# Mutations in an antibody Fv against glycine cleavage system H protein

The starting design is an antibody Fv with no reliably defined position on its target, a bacterial glycine cleavage system H protein. All structures and binding changes are computed predictions, and none is confirmed by measurement.

Target sequence: MAKELLVPDNLLYTREHEWVLLLQNGNARVGITDYAQHELGDIVHVEMPEVEKRLEKGDTAAEIESVKSVASVYAPVTGTVVACNESLDPADVNGNPYDKGWLFEMSCDTTDGLLNPTEYRGIIS

Starting design: VH: QVQLQETGGGLVQPGGSMKISCVTSGFTLSKYDMSWVRQSPGKGLEWVAEIFNFIFVDTTYYAPSVKGRFTVSRDDSQNMVYLQMNNLRAEDTGIYYCAQMERKHKNLAYWGQGTTVTVSS VL: DIVLTQTPLTLPVSPGQRATISCRASQSLKLLSTNVLNWYQQKPGQPPKLLVHAASKLESGVPARFSGSGSGTDFTLTIHPVEPEDFATYYCQQSREFPYTFGGGTKLEIK

Computed backbone of the complex, before any changes:
């Protein structure tokens, strides 16, 4: 049976397969989608951005290393890194990409250019 | 400056064995995946084997044409990559290149000059 | 295994003209947002030299007359204008999945 890839309705997305959760304090929590983890295979290491680093939208923020390859995680918005997931088990990026598998949080002035779930489903279909 | 140099090629009979080596310098070998690529006269290029960096200890991949006969290995402390070739066949004849696989961009940016392996009676 | 088919096998061209080399993959070479297709130049007696990665990204030091394009299964290397030093064999290569594979090569020859 083919695995059904999840695209939660409460998130925003990038064309580079990042998801964004807008937090109550206005910051953005960032991770990779279920589609991206599936394509990468087993993840063994995540190189986090430096806290307090300023990033422009599209800058490389983090890197994910899997058995198959290394993938860049791009900043989905312009802002400053405010926290990284210090308790991350890389396997949670595969098994729980939208919850335990979050990568970092950053400040967020605008979500211009981000995709809604319907638009993102269209990209991965 | 990245440098790769293959050694150990030569003449070998069908069914025989040979081990070729790649001496590396100018980069920290343990951080890179390394590949063997061969080229035969009249044929094109053929990727042969890959050994992953230090994070993925004992992870290797092989082309179907050599799987079960060839073994790639590395000694990062000596800056060496090896290819053990067993049960050699005439179609294994060619120039064998050692190349650095850049994992992020998945390309072979740096190549050695190659060593020639000839499998002939 | 992903098969890469290059056309033409031999491409006669005069210096100053445009050379167009095609590489067709048996399945998509897209991994996430990237087309994992590389182009190499090889001159006799030398190892291959990387020209283009990710289908279209020119390596440092490679002249601007080289360009790569395409997506998915259809890719093109273009040389314009062709210079005398460009007469060589060109290979496409995929790293999307193991086993990595090369195209059969296109020999660019003086017309």
């Amino acid at each position: 049976m083919a695995k059904e890839l999840l695209v939660p309705d409460n998130l925003l997305y990038t064309r580079e397969h990042e998801w964004v959760l807008l937090l109550q304090n206005g910051n953005a929590r960032v991770g990779i989608t279920d589609y991206a983890q599936h394509e990468l295979g087993d993840i063994v290491h995540v190189e986090m951005p430096e806290v307090e680093k300023r990033l422009e939208k599209g800058d490389t923020a983090a890197e994910i290393e899997s058995v198959k390859s290394v993938a860049s995680v791009y900043a989905p918005v312009t802002g400053t890194v405010v926290a990284c997931n210090e308790s991350l088990d890389p396997a949670d990026v595969n098994g729980n990409p939208y919850d335990k598998g979050w990568l970092f949080e950053m400040s967020c002035d605008t979500t211009d250019g981000l995709l809604n779930p319907t638009e993102y489903r269209g990209i991965i279909s | 400056q990245v440098q790769l140099q293959e050694t150990g090629g030569g003449l070998v009979q069908p069914g025989g064995s040979m081990k070729i080596s790649c001496v590396t310098s100018g980069f920290t070998l343990s951080k890179y995946d390394m590949s063997w690529v061969r080229q035969s006269p009249g044929k094109g290029l053929e990727w042969v084997a890959e050994i992953f960096n230090f994070i993925f200890v004992d992870t290797t991949y092989y082309a179907p044409s050599v799987k079960g006969r060839f073994t790639v290995s590395r000694d990062d402390s000596q800056n060496m990559v090896y290819l053990q070739m067993n049960n050699l066949r005439a179609e294994d004849t060619g120039i064998y290149y050692c190349a650095q696989m850049e994992r992020k961009h998945k390309n072979l940016a740096y190549w050695g000059q190659g060593t020639t392996v000839t499998v002939s009676s | 295994d992903i098969v890469l088919t290059q056309t033409p096998l031999t491409l006669p061209v005069s210096p100053g003209q445009r050379a167009t080399i095609s590489c067709r993959a048996s399945q998509s070479l897209k991994l996430l947002s990237t087309n994992v297709l590389n182009w190499y130049q090889q001159k006799p007696g030398q190892p291959p030299k990387l020209l283009v990665h990710a289908a279209s990204k020119l390596e440092s030091g490679v002249p601007a007359r080289f360009s790569g394009s395409g997506s998915g299964t259809d890719f093109t290397l273009t040389i314009h204008p062709v210079e005398p030093e460009d007469f060589a064999t060109y290979y496409c290569q995929q790293s999307r999945e193991f086993p990595y594979t090369f195209g059969g090569g296109t020999k660019l020859e003086i017309k």

The prefixes H: and L: mark the antibody's heavy and light chains, each numbered sequentially, and unprefixed residues belong to the target. Each mutant is compared with the parent sequence, the best design so far.

## 1. H:Asn53 and L:Leu32

The first mutant changes H:asparagine 53 to lysine in CDR-H2 and L:leucine 32 to glutamine in CDR-L1. Neither original residue has assignable contacts. The predicted effect is negative. Placement remains uncertain, so no contact explains the decline.

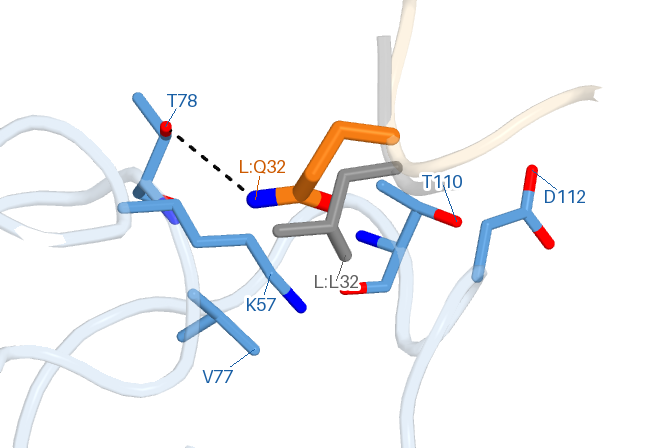
L:leucine 32 to glutamine, with the parent overlaid on the mutant's pose near Lys57, Val77 and Thr78 (old side chain gray, new orange, target blue). The close-ups each come from a single predicted structure, whose polar contacts are dashed; the description keeps to bonds found in a majority of the models.

## 2. L:Leu32 and L:Ser33

In the still unplaced CDR-L1, the mutations are L:leucine 32 to serine and L:serine 33 to glutamate. The pair is computed to be unfavorable. Again no dependable interface emerges, and the starting design stays the parent sequence.

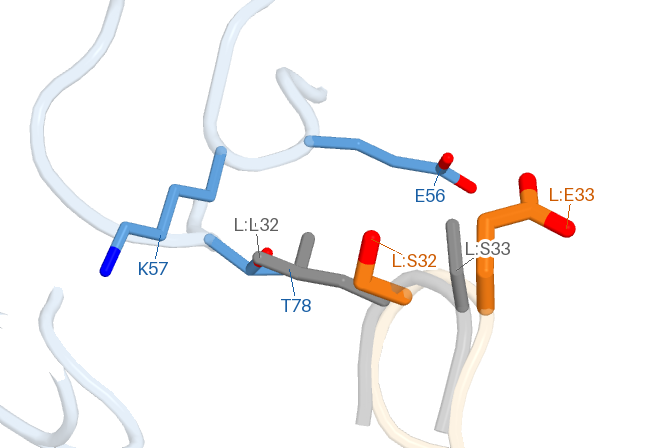
L:leucine 32 to serine and L:serine 33 to glutamate, with the parent overlaid on the mutant's pose near Glu56, Lys57 and Thr78.

## 3. H:Ile55 and H:Arg103

This mutant takes H:isoleucine 55 to leucine in CDR-H2 and H:arginine 103 to lysine in CDR-H3, positions without defined partners. The predicted effect is strongly positive, and both mutations are kept.

A defined interface appears. H:Lys103 forms a salt bridge with Glu65, hydrogen-bonds to the Ser66 backbone and lies against Ser69 and Val70, while H:Leu55 only grazes Glu65. Lysine's compact charged tip may fit better than arginine's broad one, although neither mutation is tested alone.

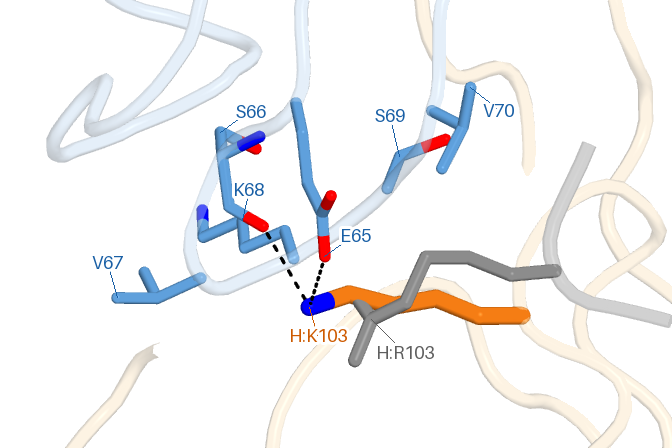
H:arginine 103 to lysine, beside the target stretch from Glu65 to Val70.

## 4. L:Lys30 and L:Ser33

Here L:lysine 30, which brushes Glu39, goes to asparagine, and L:serine 33, at the edge of Arg15 and His17, goes to glutamate. The mutant is computed to be strongly unfavorable and loses its defined placement. Both mutations make CDR-L1 more negative, which plausibly suits a surface bearing Glu16 and Glu39 poorly.

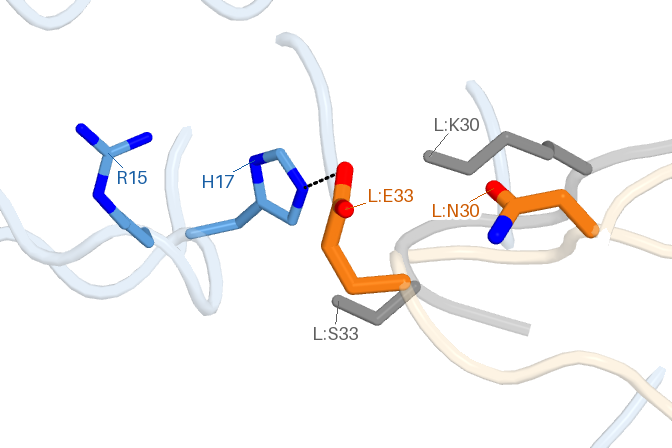
L:serine 33 to glutamate and L:lysine 30 to asparagine, with Arg15 and His17.

## 5. H:Phe52, H:Lys104 and L:Leu31

Three mutations are combined: H:phenylalanine 52 to glutamate, H:lysine 104 to histidine and L:leucine 31 to tyrosine. In the parent sequence H:Phe52 contacts Val67, H:Lys104 pairs with Glu63 and touches Val70, and L:Leu31 rests on Glu39. The predicted effect is strongly negative.

The antibody can no longer be placed reliably. A charge beside nonpolar Val67 could contribute, as could replacing a salt-bridging lysine with mostly neutral histidine.

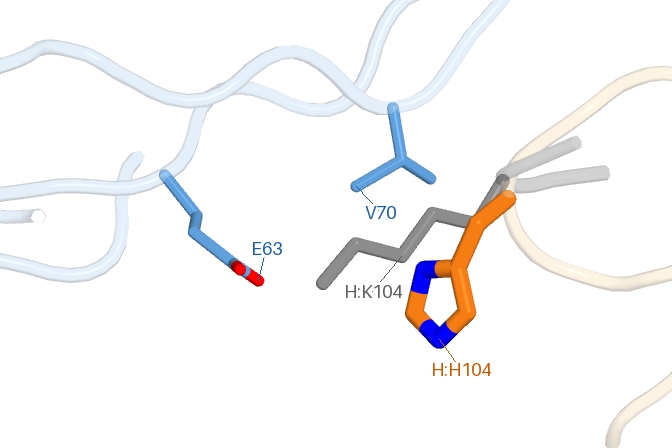
H:lysine 104 to histidine, overlaid on the parent's pose near Glu63 and Val70.

## 6. H:Phe52, L:Glu97 and L:Tyr100

H:phenylalanine 52, against Val67, changes to leucine, alongside L:glutamate 97 to aspartate and L:tyrosine 100 to phenylalanine, CDR-L3 positions without persistent contacts. The combination is computed to be favorable and becomes the parent sequence.

H:Leu52 keeps the Val67 contact, L:Phe100 remains unengaged, and L:Asp97 gains a salt bridge with Lys68. The shorter acid may position its charge better, though its contribution is not isolated.

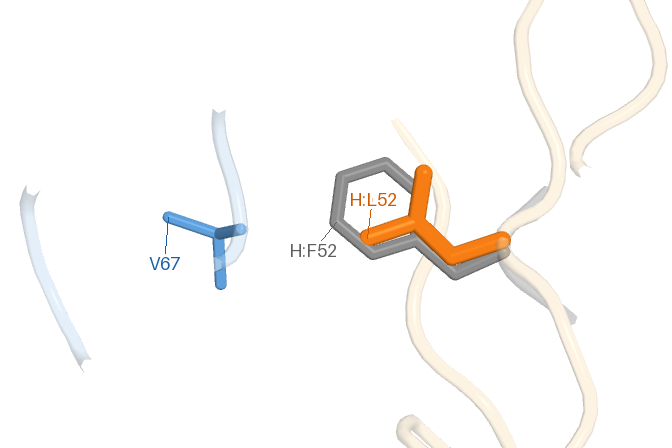
H:phenylalanine 52 to leucine, beside Val67.

## 7. H:Phe56

The sole mutation is H:phenylalanine 56 to valine, replacing a CDR-H2 ring that spans Val44, Glu65, Ser66 and Val67. Its predicted effect is strongly negative. Valine reaches only Val44, and H:Lys106 no longer rests against Lys68. The small, branched side chain probably cannot cover this patch.

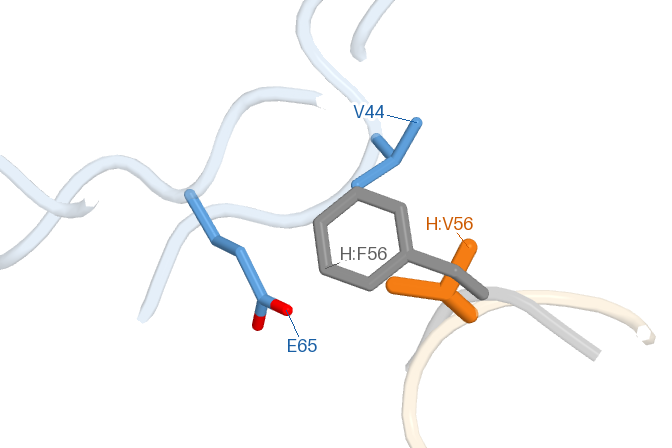
H:phenylalanine 56 to valine, with the parent overlaid on the mutant's pose near Val44 and Glu65.

## 8. H:Met101 and H:Glu102

Two CDR-H3 residues lacking stable target contacts change: H:methionine 101 to phenylalanine and H:glutamate 102 to asparagine. The predicted effect is positive, and both are carried forward.

Neither new residue engages the target. However, H:Lys103 gains contact with Lys68 and a backbone-to-backbone hydrogen bond with Val70, while H:Lys104 loses its packing against Val70, as does H:Lys106 against Lys68 and Ser69. The benefit may be indirect, through loop shape or removal of negative charge near an acidic surface.

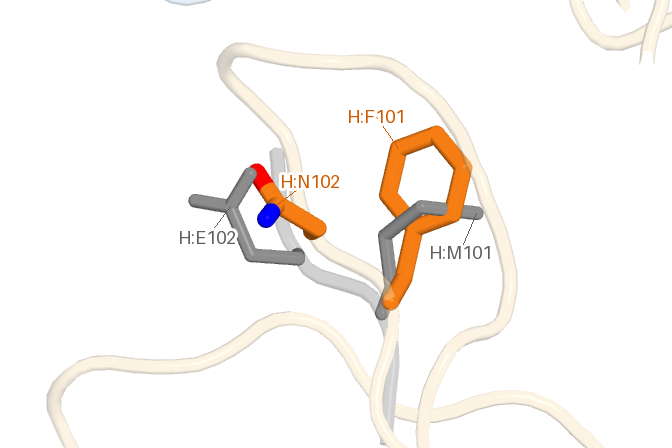
H:methionine 101 to phenylalanine and H:glutamate 102 to asparagine, with no target residue near enough to draw.

## 9. H:Asn53 and L:Leu32

This mutant changes H:asparagine 53 to tyrosine and L:leucine 32 to isoleucine. The asparagine hydrogen-bonds to Glu65, and the leucine nestles between His17 and the helix residues Tyr35, Ala36, Glu39 and Leu40. The result is computed to be strongly unfavorable.

H:Tyr53 keeps the hydrogen bond, but L:Ile32 loses Tyr35 and Ala36, perhaps because it branches nearer the backbone. H:Leu52 also leaves Val67, and H:Lys103 leaves Lys68.

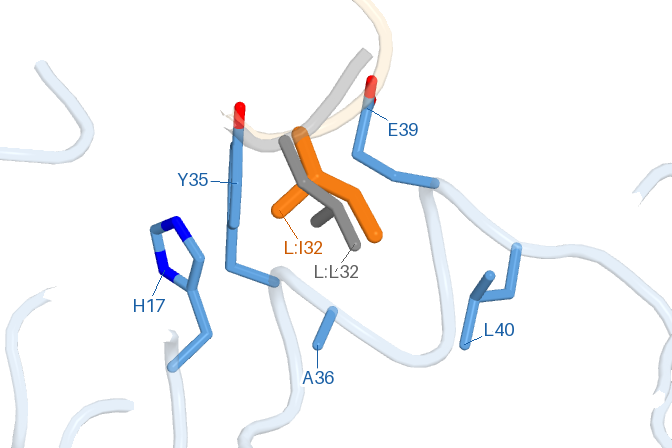
L:leucine 32 to isoleucine, among His17, Tyr35, Ala36, Glu39 and Leu40.

## 10. H:Leu52 and H:Phe56

H:leucine 52, on Val67, reverts to phenylalanine, and H:phenylalanine 56, covering Val44 and Glu65 through Val67, goes to tyrosine. Together their predicted effect is strongly negative.

H:Phe52 still meets Val67, and H:Tyr56 hydrogen-bonds to the Ser66 and Val67 backbone. Yet the tyrosine loses contact with Glu65, and the salt bridge from H:Lys103 to Glu65 breaks. The new bonds apparently fail to compensate.

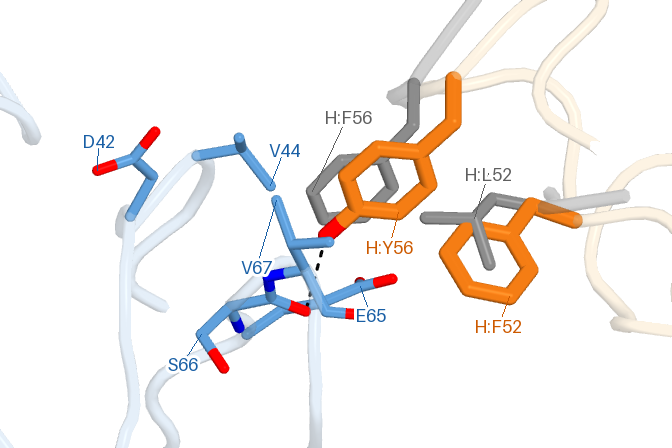
H:phenylalanine 56 to tyrosine and H:leucine 52 to phenylalanine, near Val44, Glu65, Ser66 and Val67.

## 11. H:Phe56, H:Lys103 and L:Leu32

The mutations are H:phenylalanine 56 to methionine at the Val44 patch, H:lysine 103 to tyrosine at the Glu65 salt bridge, and L:leucine 32 to tryptophan against the helix. They are computed to be strongly unfavorable, leaving no trustworthy pose. Tyrosine cannot supply the charge and tryptophan may be too bulky, but the effects are inseparable.

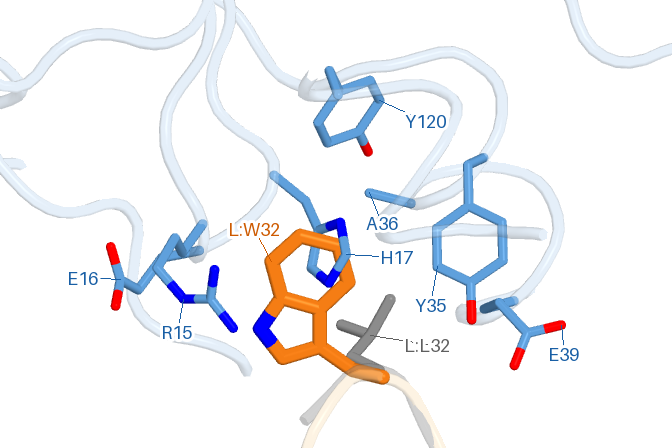
L:leucine 32 to tryptophan, overlaid on the parent's pose near His17, Tyr35, Ala36 and Glu39.

## 12. L:Leu31

L:leucine 31, which lies against Glu39, changes to isoleucine. The predicted effect is negative. Isoleucine only skims Glu39 and Ser69, and this looser fit seems to outweigh a new hydrogen bond from H:Lys103 to the Val67 backbone.

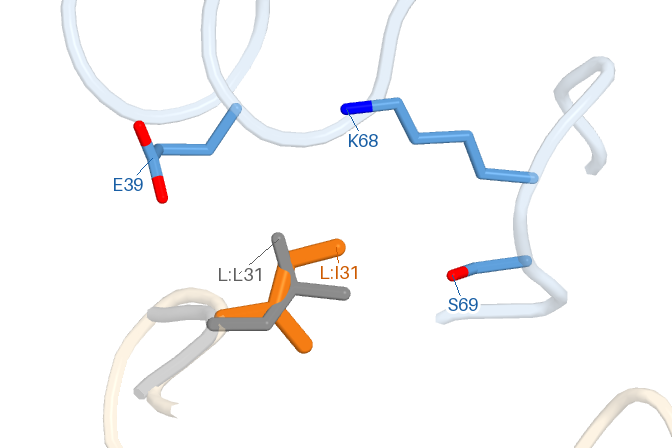
L:leucine 31 to isoleucine, with Glu39, Lys68 and Ser69.

## 13. H:Phe56 and L:Leu32

This mutant takes H:phenylalanine 56 to leucine at the Val44 patch and L:leucine 32 to proline between His17 and the helix. It is computed to be strongly unfavorable, and its placement becomes uncertain. Both substitutions shrink broadly contacting side chains, and proline may also distort CDR-L1.

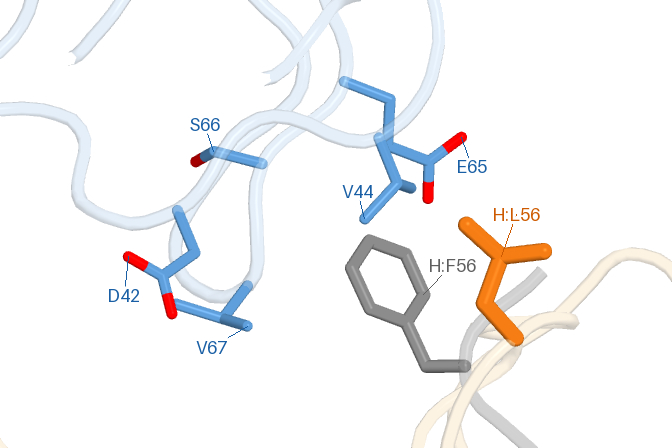
H:phenylalanine 56 to leucine, overlaid on the parent's pose near Val44, Glu65, Ser66 and Val67.

## 14. H:Leu55 and L:Asp97

Two residues revert: H:leucine 55, now against His45, to isoleucine, and L:aspartate 97, paired with Lys68, to glutamate. The predicted effect is negative.

H:Ile55 contacts both Val44 and His45, but the Lys68 salt bridge disappears, along with the contacts of H:Leu52 with Val67 and H:Lys103 with Lys68. As in mutant 6, this suggests a preference for aspartate without isolating it.

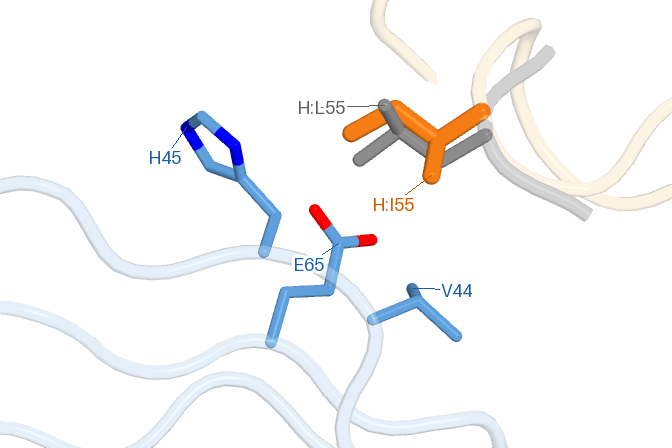
H:leucine 55 to isoleucine, beside Val44, His45 and Glu65.

## 15. L:Ser33

L:serine 33, in marginal contact with Arg15 and His17, changes to isoleucine. This mutation is computed to be favorable and enters the parent sequence. Isoleucine settles against Glu16, probably covering the nonpolar part of that residue without adding a repelling charge.

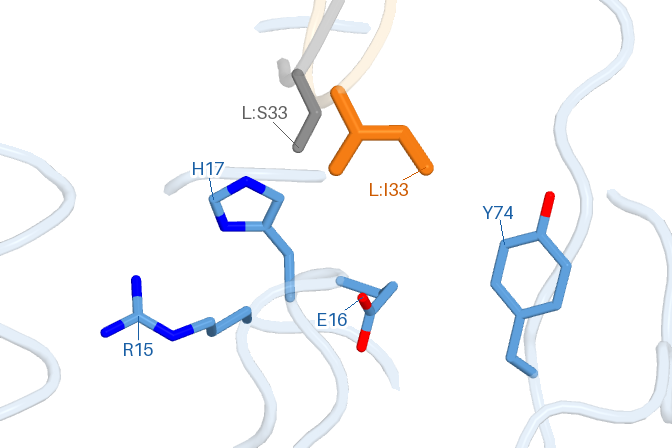
L:serine 33 to isoleucine, with Arg15, Glu16, His17 and Tyr74.

## 16. H:Asn53

H:asparagine 53, hydrogen-bonded to Glu65, goes to tyrosine, this time alone. The predicted effect is negative.

Tyrosine keeps the bond and adds packing against Glu65, while H:Asp33 no longer sits near that like charge, so the contacts do not explain the decline. The larger penalty in mutant 9 suggests that L:Ile32 carries its own cost, although the parent sequences differ.

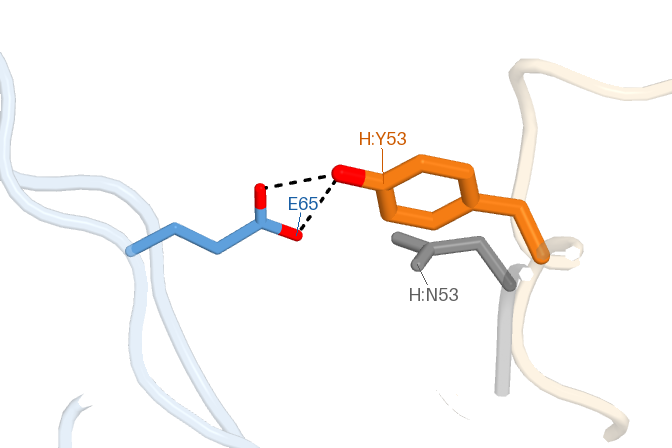
H:asparagine 53 to tyrosine, beside Glu65.

## The resulting design and the target's preferences

Mutant 15 is the best design, combining the mutations of mutants 3, 6, 8 and 15. It is computed to be far more favorable than the start and has a confidently modelled interface.

Final design: VH: QVQLQETGGGLVQPGGSMKISCVTSGFTLSKYDMSWVRQSPGKGLEWVAEILNFLFVDTTYYAPSVKGRFTVSRDDSQNMVYLQMNNLRAEDTGIYYCAQFNKKHKNLAYWGQGTTVTVSS VL: DIVLTQTPLTLPVSPGQRATISCRASQSLKLLITNVLNWYQQKPGQPPKLLVHAASKLESGVPARFSGSGSGTDFTLTIHPVEPEDFATYYCQQSRDFPFTFGGGTKLEIK

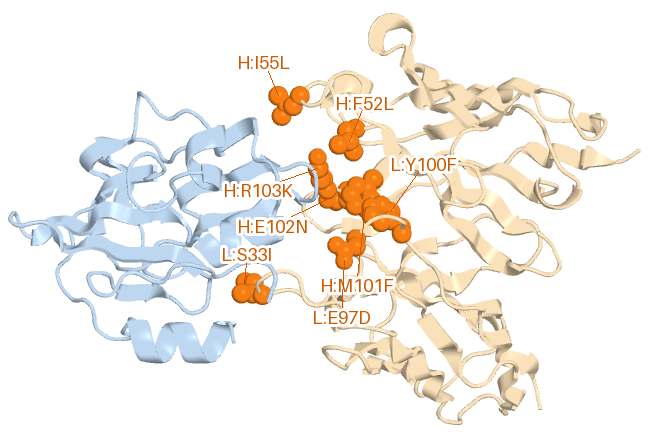
The final complex, with the target pale blue, the antibody pale orange and side chains that differ from the start as orange spheres.

The predictions favor complementary charges along the target stretch from Glu63 to Val70. H:Lys103 pairs with Glu65 and hydrogen-bonds to the Ser66 and Val70 backbone, H:Lys104 pairs with Glu63, and the short acid L:Asp97 pairs with Lys68. H:Lys106 bonds to the Lys68 backbone, and the small amide H:Asn53 bonds to Glu65. On the helix, L:Arg96 pairs with Glu39. Two like-charge approaches persist, H:Asp33 to Glu65 and L:Arg96 to Lys68.

They also favor nonpolar side chains of particular shapes: phenylalanine at H:56 across Val44 and Glu65 through Val67, a hydrophobic residue at H:52 on Val67, leucines at L:31 and L:32 against the helix, and isoleucine at L:33 on Glu16.

Single mutations argue against valine at H:56, isoleucine at L:31 and tyrosine at H:53. With less certainty, combined mutations argue against making CDR-L1 more negative, replacing L:Leu32, putting tyrosine at H:56 or removing the salt-bridging lysines of CDR-H3.